# Substitutions in a minibinder against a winged helix-turn-helix protein

Our target is a winged helix-turn-helix domain-containing protein from the Terrabacteria group.

Target sequence: MLTVGDLTLDPATRAVARGGEPIALRPKEHALLELFMRRPGEVLERAEILDKVWDLHFDGMSNVVDSHVKSLRSKIGKDKIETVWRVGYRLLP

Starting binder: MDKRALRKALNDLENLIKEFQKSKSKKAAKKIKKIVKDITNKYGNEEFEELYDKIEEESEKFDDEDDEYLDFIDYLFKFYKALRKLLKS

Co-folded model of the target and the binder:
Amino acid sequence: MLTVGDLTLDPATRAVARGGEPIALRPKEHALLELFMRRPGEVLERAEILDKVWDLHFDGMSNVVDSHVKSLRSKIGKDKIETVWRVGYRLLP
Amino acid sequence: MDKRALRKALNDLENLIKEFQKSKSKKAAKKIKKIVKDITNKYGNEEFEELYDKIEEESEKFDDEDDEYLDFIDYLFKFYKALRKLLKS
């Protein structure tokens, strides 16, 4: 069970909730959130996110990261994930 | 296996995926579906056929503007990786 602020994620059941309310995520959104919740407050570079979530080492495809972060923000709260300019993203504790 | 033709197909798909991520246009999506179908017909196996079916299915869902393309894109990356794997074999 991972907990960051009011977000909870159970890796065994894949259940995700905010403040106790269940959230339905797409498979890659779930993988993305889990990555953030295992390293809360840490700045994750777009290339590392692409590698860890998509298993891609291809610089030209990292736009998919941005699109999924946008979608994830709309589901968990727009203030939960901070854009770190010229670096990547981090989940705020 | 014609490695030169396979490499060209991979490069063409890559460029179309990049174009689609910028434009989100139905025209770009149509070009992608055509090349994916052609690759599947030429190099087809069960994995390529399954991914092609998923790509077609998802392409019919994205008339919604906000996040409608995410599953389509994710299946395209699976197809792209499968094609790269074939090139390496």
């Amino acid at each position: 069970m991972l907990t960051v602020g009011d977000l909870t994620l159970d890796p065994a059941t894949r259940a995700v909730a905010r403040g106790g309310e269940p959230i339905a995520l797409r498979p890659k959104e779930h993988a993305l959130l889990e990555l953030f919740m295992r390293r809360p407050g840490e700045v994750l570079e777009r290339a590392e996110i692409l590698d860890k979530v998509w298993d891609l080492h291809f610089d030209g495809m990292s736009n998919v990261v941005d699109s999924h972060v946008k979608s994830l923000r709309s589901k968990i709260g727009k203030d939960k994930i901070e854009t770190v300019w010229r670096v990547g993203y981090r989940l705020l504790p | 296996m014609d490695k030169r033709a396979l490499r060209k197909a991979l490069n063409d798909l890559e460029n179309l995926i990049k174009e689609f991520q910028k434009s989100k246009s139905k025209k770009a999506a149509k070009k992608i579906k055509k090349i994916v179908k052609d690759i599947t017909n030429k190099y087809g196996n069960e994995e390529f056929e399954e991914l092609y079916d998923k790509i077609e299915e998802e392409s019919e869902k994205f008339d919604d503007e906000d996040d409608e393309y995410l599953d389509f894109i994710d299946y395209l990356f699976k197809f792209y990786k499968a094609l790269r794997k074939l090139l390496k074999s």

Every structure and effect we discuss comes from computation, not experiment.

## Asp66 to Val, Leu70 to Asn

We begin on the binder's fourth helix, where Asp66 has no lasting contact and Leu70 rests against the target's Arg26, Ser67 and His68. Once both substitutions are introduced, the predicted interaction persists about unaltered, so the starting design remains our baseline, the best so far. Val66 touches nothing steadily. Asn70 leaves Arg26 but hydrogen-bonds to Ser67, perhaps an even trade.

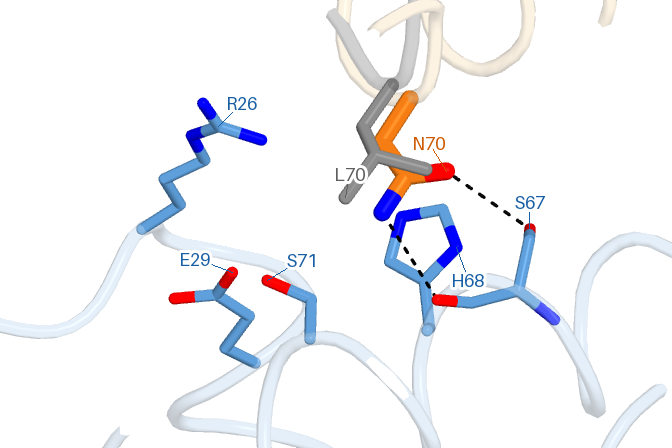
Leu70 to Asn near the target's Arg26, Ser67 and His68, with the old side chain gray, the new one orange and target residues blue. Each close-up shows one of several predicted models, with close polar atoms joined by dashes; the text counts only contacts that most of the models share.

## Lys18 to Arg, Leu70 to Asn

Now we pair Asn70 with a substitution on the first helix, where Lys18 lies against the target's Phe58 and Gly60. Per the model, binding moves neither up nor down appreciably, and we keep neither. Asn70 repeats its bonds, while Arg18 exchanges the lysine's packing for a hydrogen bond to the target's Asp59 backbone.

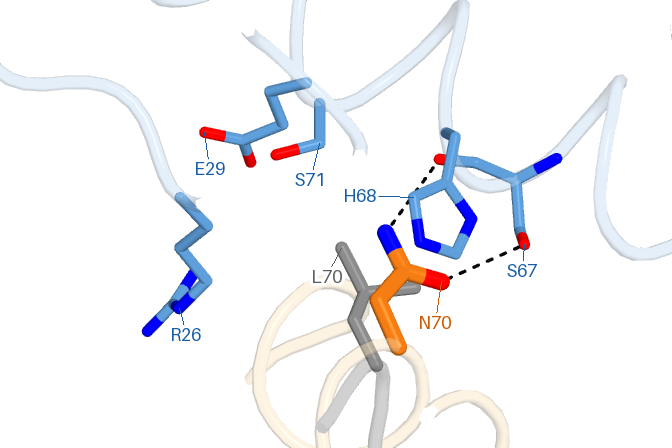
Leu70 to Asn beside the target's Arg26, Ser67 and His68.

## Leu70 to Asn, Phe77 to Ile

This time Asn70 accompanies a substitution at Phe77, which contacts the target's Leu56, Met61 and Val64. As a result, predicted affinity increases, and this becomes the baseline. Ile77 meets the target's Trp54, Leu56 and Val64, and the binder's Lys81 gains a salt bridge to the target's Asp55. A smaller hydrophobic side chain may seat the helix better, though we never see Ile77 without Asn70.

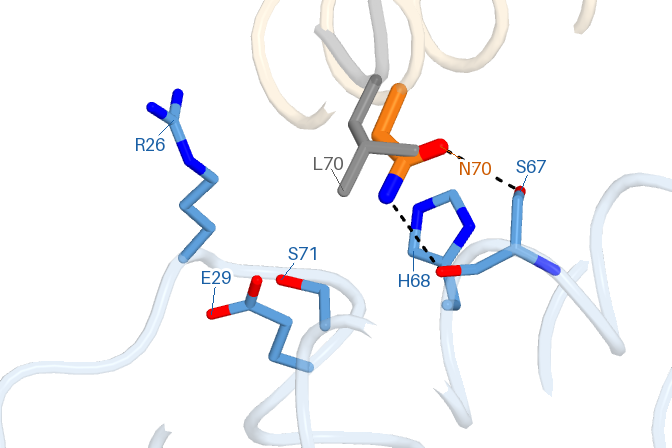
Leu70 to Asn, with the target's Ser67, His68 and Ser71.

## Asp74 to Thr, Lys81 to Arg

Asp74 touches the target's Lys28 and hydrogen-bonds to its Trp54 and His68. Lys81 bonds to the Trp54 backbone, touches Leu56 and pairs with Asp55. With both replaced, the predicted interaction weakens sharply, and the baseline stands. No reliable pose emerges. Losing the carboxylate at 74 is a plausible cause, but Arg81 could also contribute.

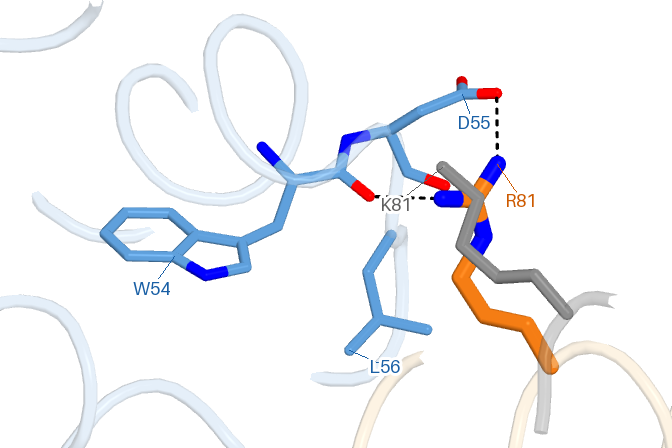
Lys81 to Arg near the target's Trp54, Asp55 and Leu56.

## Glu68 to Ser, Arg84 to Asn

The binder's Glu68 forms a salt bridge with the target's Arg26, and Arg84 grazes the target's Asp55. Modelled binding after these substitutions stays about level, and we leave them behind. Neither new residue holds a contact, which suggests that the old contacts are dispensable here.

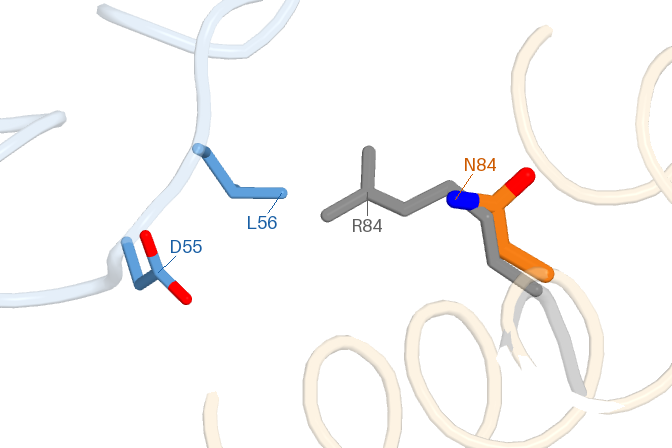
Arg84 to Asn near the target's Asp55 and Leu56.

## Ile73 to Glu, Tyr80 to Gln

Ile73 leans on the target's Val64, and Tyr80 on its Leu56. As a result of these substitutions, expected affinity decreases steeply, so we discard them. The model cannot place the binder with confidence. Polar groups pressed against hydrophobic side chains probably give up water without finding partners.

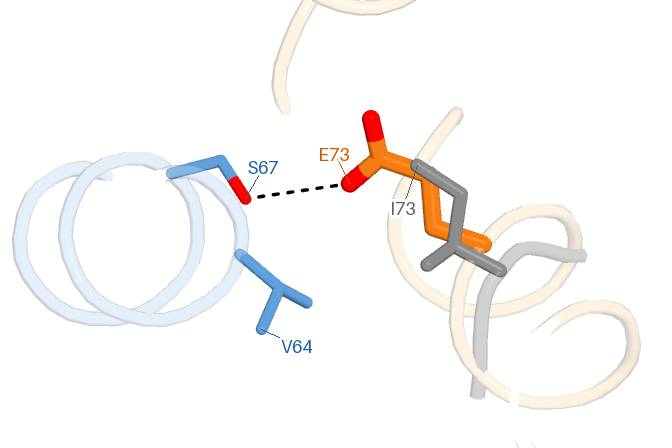
Ile73 to Glu beside the target's Val64 and Ser67.

## Asp71 to Gln, Asp74 to Ser

The binder's Asp71 pairs with the target's Arg26, while Asp74 engages its Lys28, Trp54 and His68. Once both are substituted, the computed interaction weakens greatly, and the baseline stays. Again we have no trustworthy pose. Removing negative charge opposite this basic patch is the likely problem.

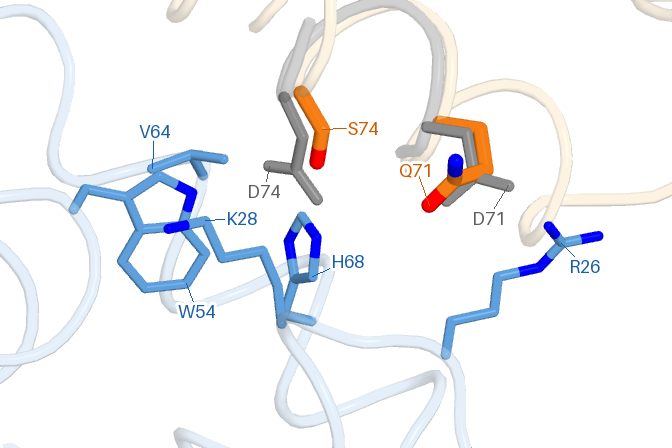
Asp74 to Ser and Asp71 to Gln, with the target's Arg26, Lys28, Trp54 and His68.

## Asp74 to Ser, Ile77 to Gln

Here Asp74, with those same contacts, changes alongside Ile77, which sits against the target's Trp54, Leu56 and Val64. Per the model, binding moves far downward, and we keep neither. The pose is uncertain. Serine lacks the charge and glutamine puts an amide on a greasy surface; either might be enough.

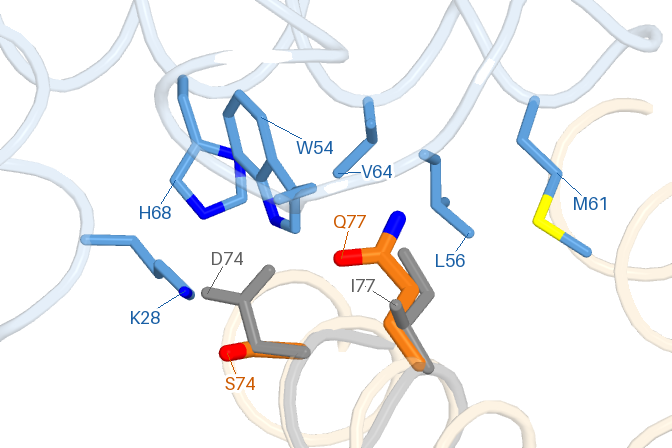
Ile77 to Gln and Asp74 to Ser near the target's Trp54, Leu56, Val64 and His68, with the variant laid onto the earlier design's pose.

## Glu14 to Lys, Asn70 to Ser

Glu14, on the first helix, touches the target's Met61. Asn70 hydrogen-bonds to the target's Ser67 and contacts its His68. As a result of this pair, predicted affinity decreases, and the baseline stands. Lys14 reaches the target's Asp59 and Met61, but Ser70 only brushes Arg26 and His68. Serine may be too short to keep the bonds to Ser67.

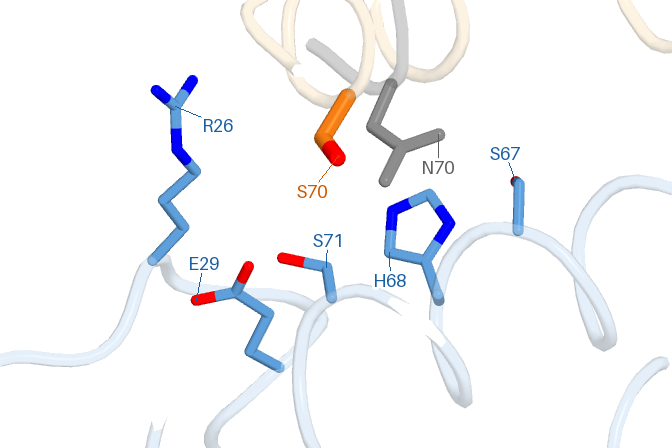
Asn70 to Ser beside the target's Arg26, Ser67 and His68.

## Lys18 to Asn, Lys81 to Tyr

In this baseline, Lys18 bonds to the target's Asp59 backbone and touches Gly60, while Lys81 engages its Trp54, Asp55 and Leu56. Once both are replaced, the modelled interaction weakens severely, so we move on. No dependable pose remains. Losing positive charge near the target's aspartates may be responsible.

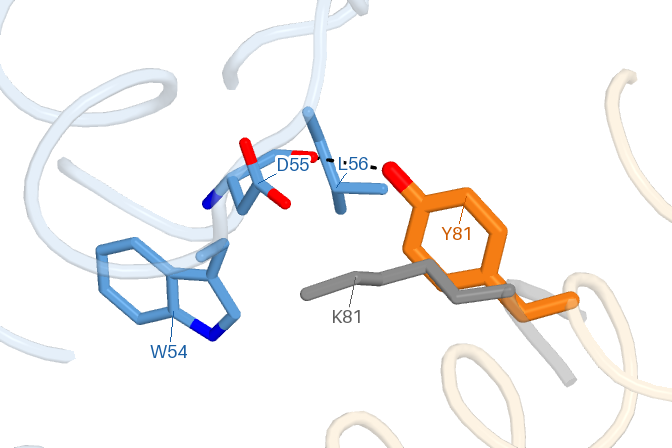
Lys81 to Tyr near the target's Trp54, Asp55 and Leu56.

## Ile17 to Leu, Lys24 to Arg

Ile17 contacts the target's Met61, and Lys24, in a binder loop, has no steady partner. Per the model, binding moves far upward, giving us a new baseline. Leu17 stays on Met61, and Arg24 just reaches the target's Ser67. The binder's Gln21 now touches Met61 and bonds to the target's backbone at Gly60 and Asn63, although Lys81 loses its salt bridge. The first helix may fit better, but we cannot say which substitution is responsible.

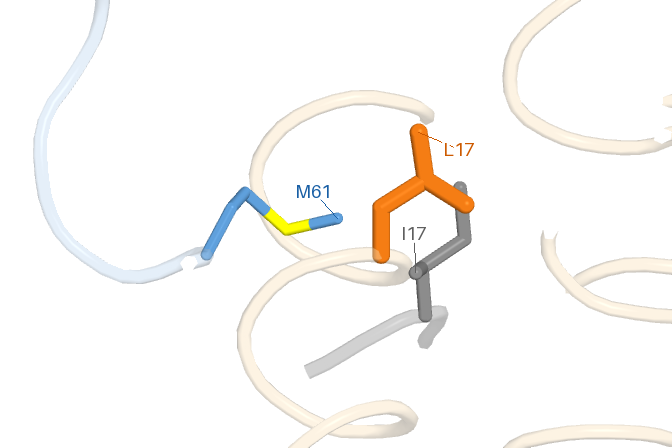
Ile17 to Leu beside the target's Met61.

## Asp74 to Glu, Tyr80 to Lys

Asp74 still engages the target's Lys28, Trp54 and His68, and Tyr80 now covers its Leu56 and Phe58. As a result of these substitutions, computed affinity decreases sharply, and both are dropped. The binder finds no convincing placement. Glutamate keeps the charge, so its extra length may matter, or lysine may simply suit the hydrophobic patch poorly.

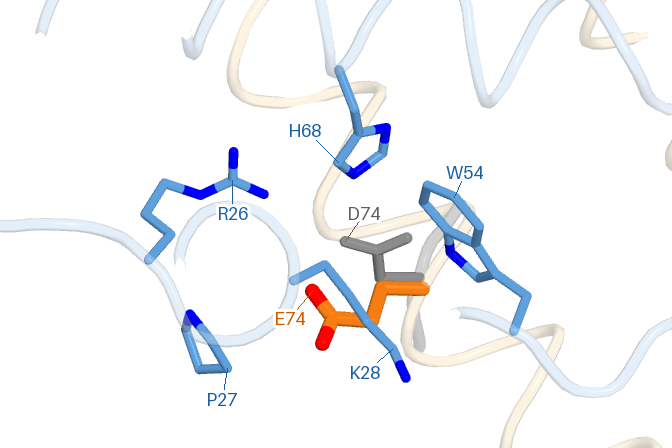
Asp74 to Glu near the target's Lys28, Trp54 and His68, with the variant laid onto the earlier design's pose.

## Leu17 to Tyr, Tyr80 to Val

Leu17 rests on the target's Met61, and Tyr80 on its Leu56 and Phe58. Once these are substituted, the predicted interaction weakens greatly, and the baseline stays. Tyr17 hydrogen-bonds to the target's Asn63 and the backbone of Met61 and Val64, while the binder's Gln21 loses Gly60 and Met61. Val80 touches Phe58 and Met61 but leaves Leu56. The new bonds apparently cannot make up for the disturbed fit.

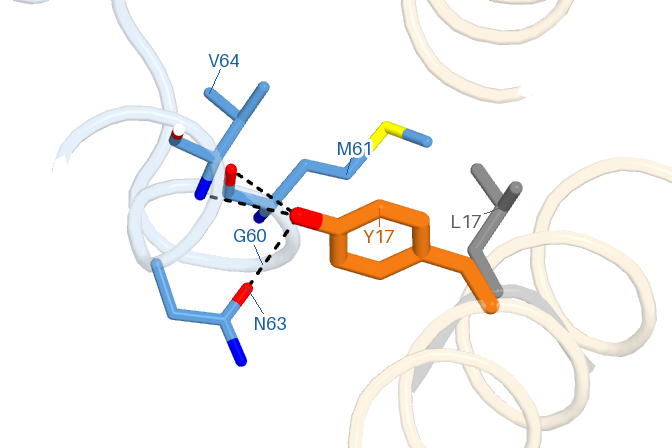
Leu17 to Tyr near the target's Met61, Asn63 and Val64, with the old binder laid onto the new pose.

## Glu14 to Gln, Asp66 to Tyr

Glu14 now touches the target's Phe58, and Asp66 has a salt bridge to the target's Lys70. Modelled binding after these substitutions moves downward, so we keep neither. Gln14 retains Phe58, but Tyr66 finds no partner, and the binder's Asp67 and Tyr69 lose contacts too. That end of the helix may have loosened, whereas in the first trial Asp66 had no bridge to lose.

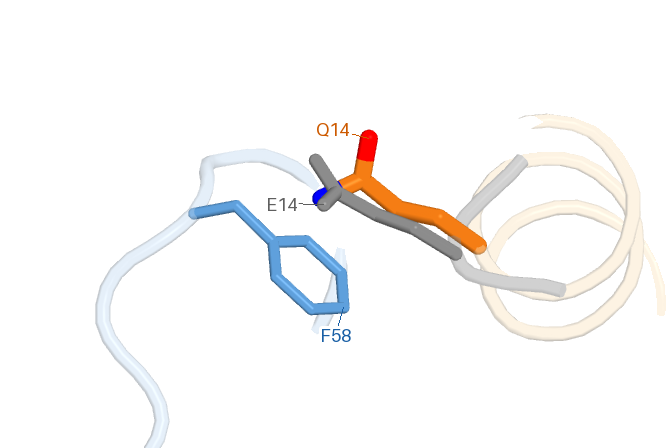
Glu14 to Gln beside the target's Phe58.

## Asp67 to Glu, Asn70 to Asp

The binder's Asp67 hydrogen-bonds to the target's Ser71, near its like-charged Glu29, and Asn70 bonds to the side chain and backbone of the target's Ser67. As a result of this pair, expected affinity decreases, and the baseline stands. Glu67 loses contact. Asp70 gains a salt bridge to the target's Arg26 but drops the backbone bond, plausibly because it lacks the amide's hydrogen donor.

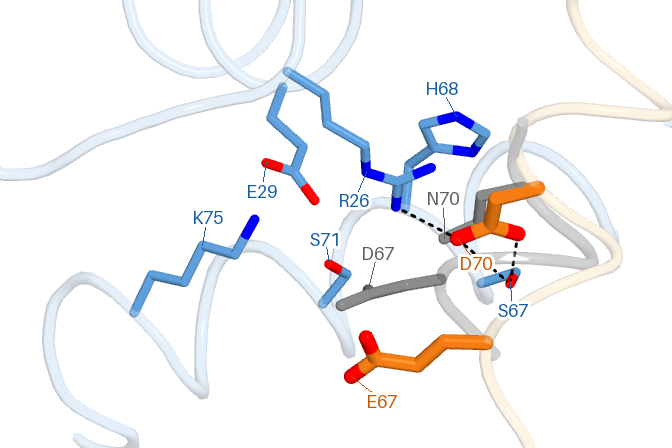
Asn70 to Asp and Asp67 to Glu, with the target's Arg26, Glu29, Ser67 and Ser71.

## Tyr69 to Arg, Tyr80 to Phe

Tyr69 lies against the target's Ser67, and Tyr80 against its Leu56 and Phe58. Once both are replaced, the computed interaction weakens, and we set them aside. Phe80 keeps both partners, while Arg69 holds none and the binder's Asp66 loses its salt bridge. That points tentatively to position 69, though the missing hydroxyl at 80 could matter.

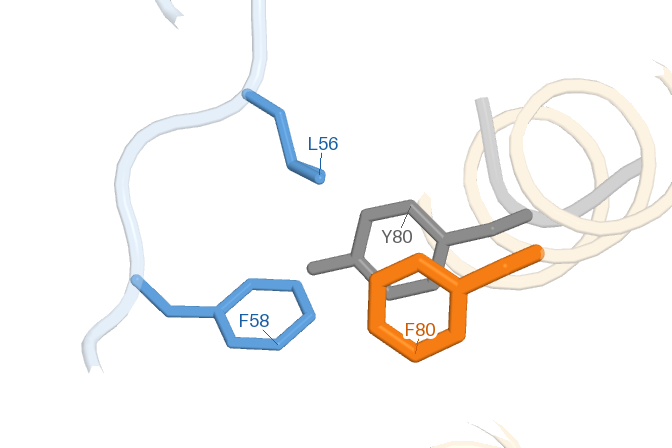
Tyr80 to Phe beside the target's Leu56 and Phe58.

## Lys18 to Glu, Asp67 to Phe

Lys18 contacts the target's Phe58 and Gly60, and Asp67 bonds to its Ser71. Per the model, binding moves downward, leaving the baseline in place. Glu18 keeps only Gly60, Phe67 has no lasting contact, and the binder's Asp66 again loses its bridge. A negative charge near the target's Asp59 may add to those losses.

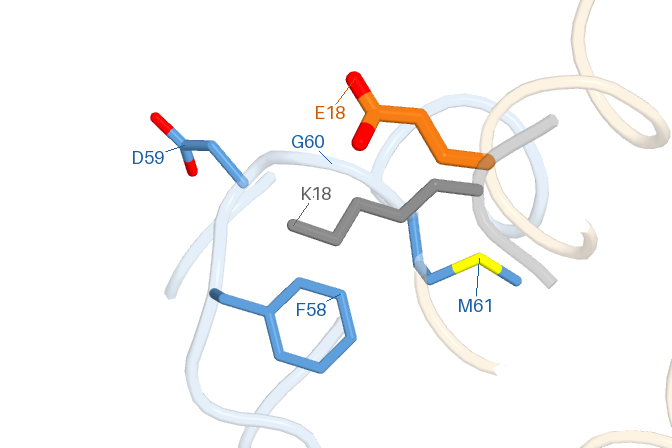
Lys18 to Glu near the target's Phe58, Asp59 and Gly60.

## Lys18 to Arg, Gln21 to Ser

We again substitute Lys18, on the target's Phe58 and Gly60, now with Gln21, which touches the target's Met61 and Asn63 and bonds to the backbone at Gly60 and Asn63. As a result, predicted affinity increases, and this becomes the baseline. Arg18 keeps the packing and adds a backbone bond and salt bridge to the target's Asp59, while Ser21 touches only Met61. Arg18 brought no gain in the second trial, so any benefit may depend on its new surroundings.

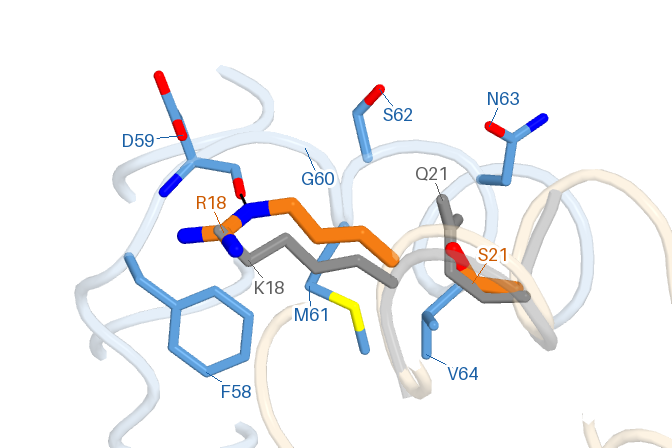
Gln21 to Ser and Lys18 to Arg, with the target's Phe58, Asp59, Gly60 and Met61.

## Glu49 to Ala, Phe62 to Tyr

Neither Glu49, on the binder's third helix, nor Phe62, in a loop, steadily touches the target. Once they are substituted, the predicted interaction persists essentially unaltered, and we keep the baseline. The new residues also make no lasting contact, which probably explains the indifference.

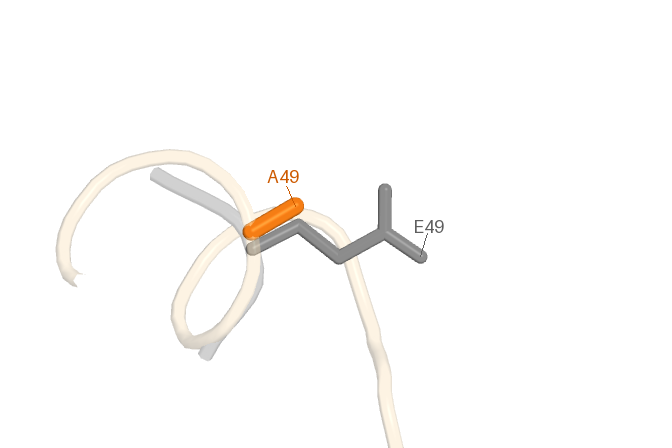
Glu49 to Ala, with no target residue close enough to be drawn.

## The final design and what this target wants

Our best design carries Leu17, Arg18, Ser21, Arg24, Asn70 and Ile77. It has a confidently modelled interface and is predicted to bind far better than the start.

Final binder: MDKRALRKALNDLENLLREFSKSRSKKAAKKIKKIVKDITNKYGNEEFEELYDKIEEESEKFDDEDDEYNDFIDYLIKFYKALRKLLKS

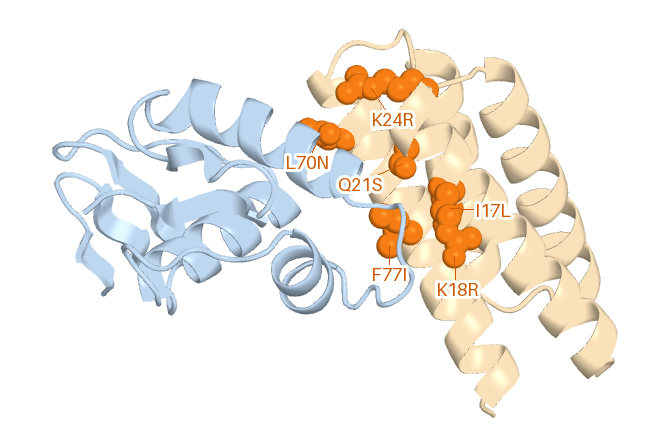
The final complex, target pale blue and binder pale orange, with side chains that differ from the start as orange spheres.

Because substitutions came in pairs, our advice on single positions is inference. On the binder's fourth helix, the predictions favor Asp74 facing the target's Lys28, Trp54 and His68; every variant replacing it loses a reliable pose. Around it, they favor aspartates at 66, 67 and 71 for the target's Lys70, Ser71 and Arg26, with Tyr69 and the amide of Asn70 at its Ser67.

Against the target's hydrophobic Trp54, Leu56, Phe58, Met61 and Val64, they favor Ile73, Ile77 and Tyr80, with Lys81 beside the target's Asp55. On the first helix, they favor Leu17 and a small Ser21 at the target's Met61, and a long, positive Arg18 reaching its Asp59.

The predictions argue against altering Asp74 or Lys81, putting aliphatic polar or charged side chains at 73, 77 or 80, combining a bulky residue at 17 with a small one at 80, and placing an acid at 18.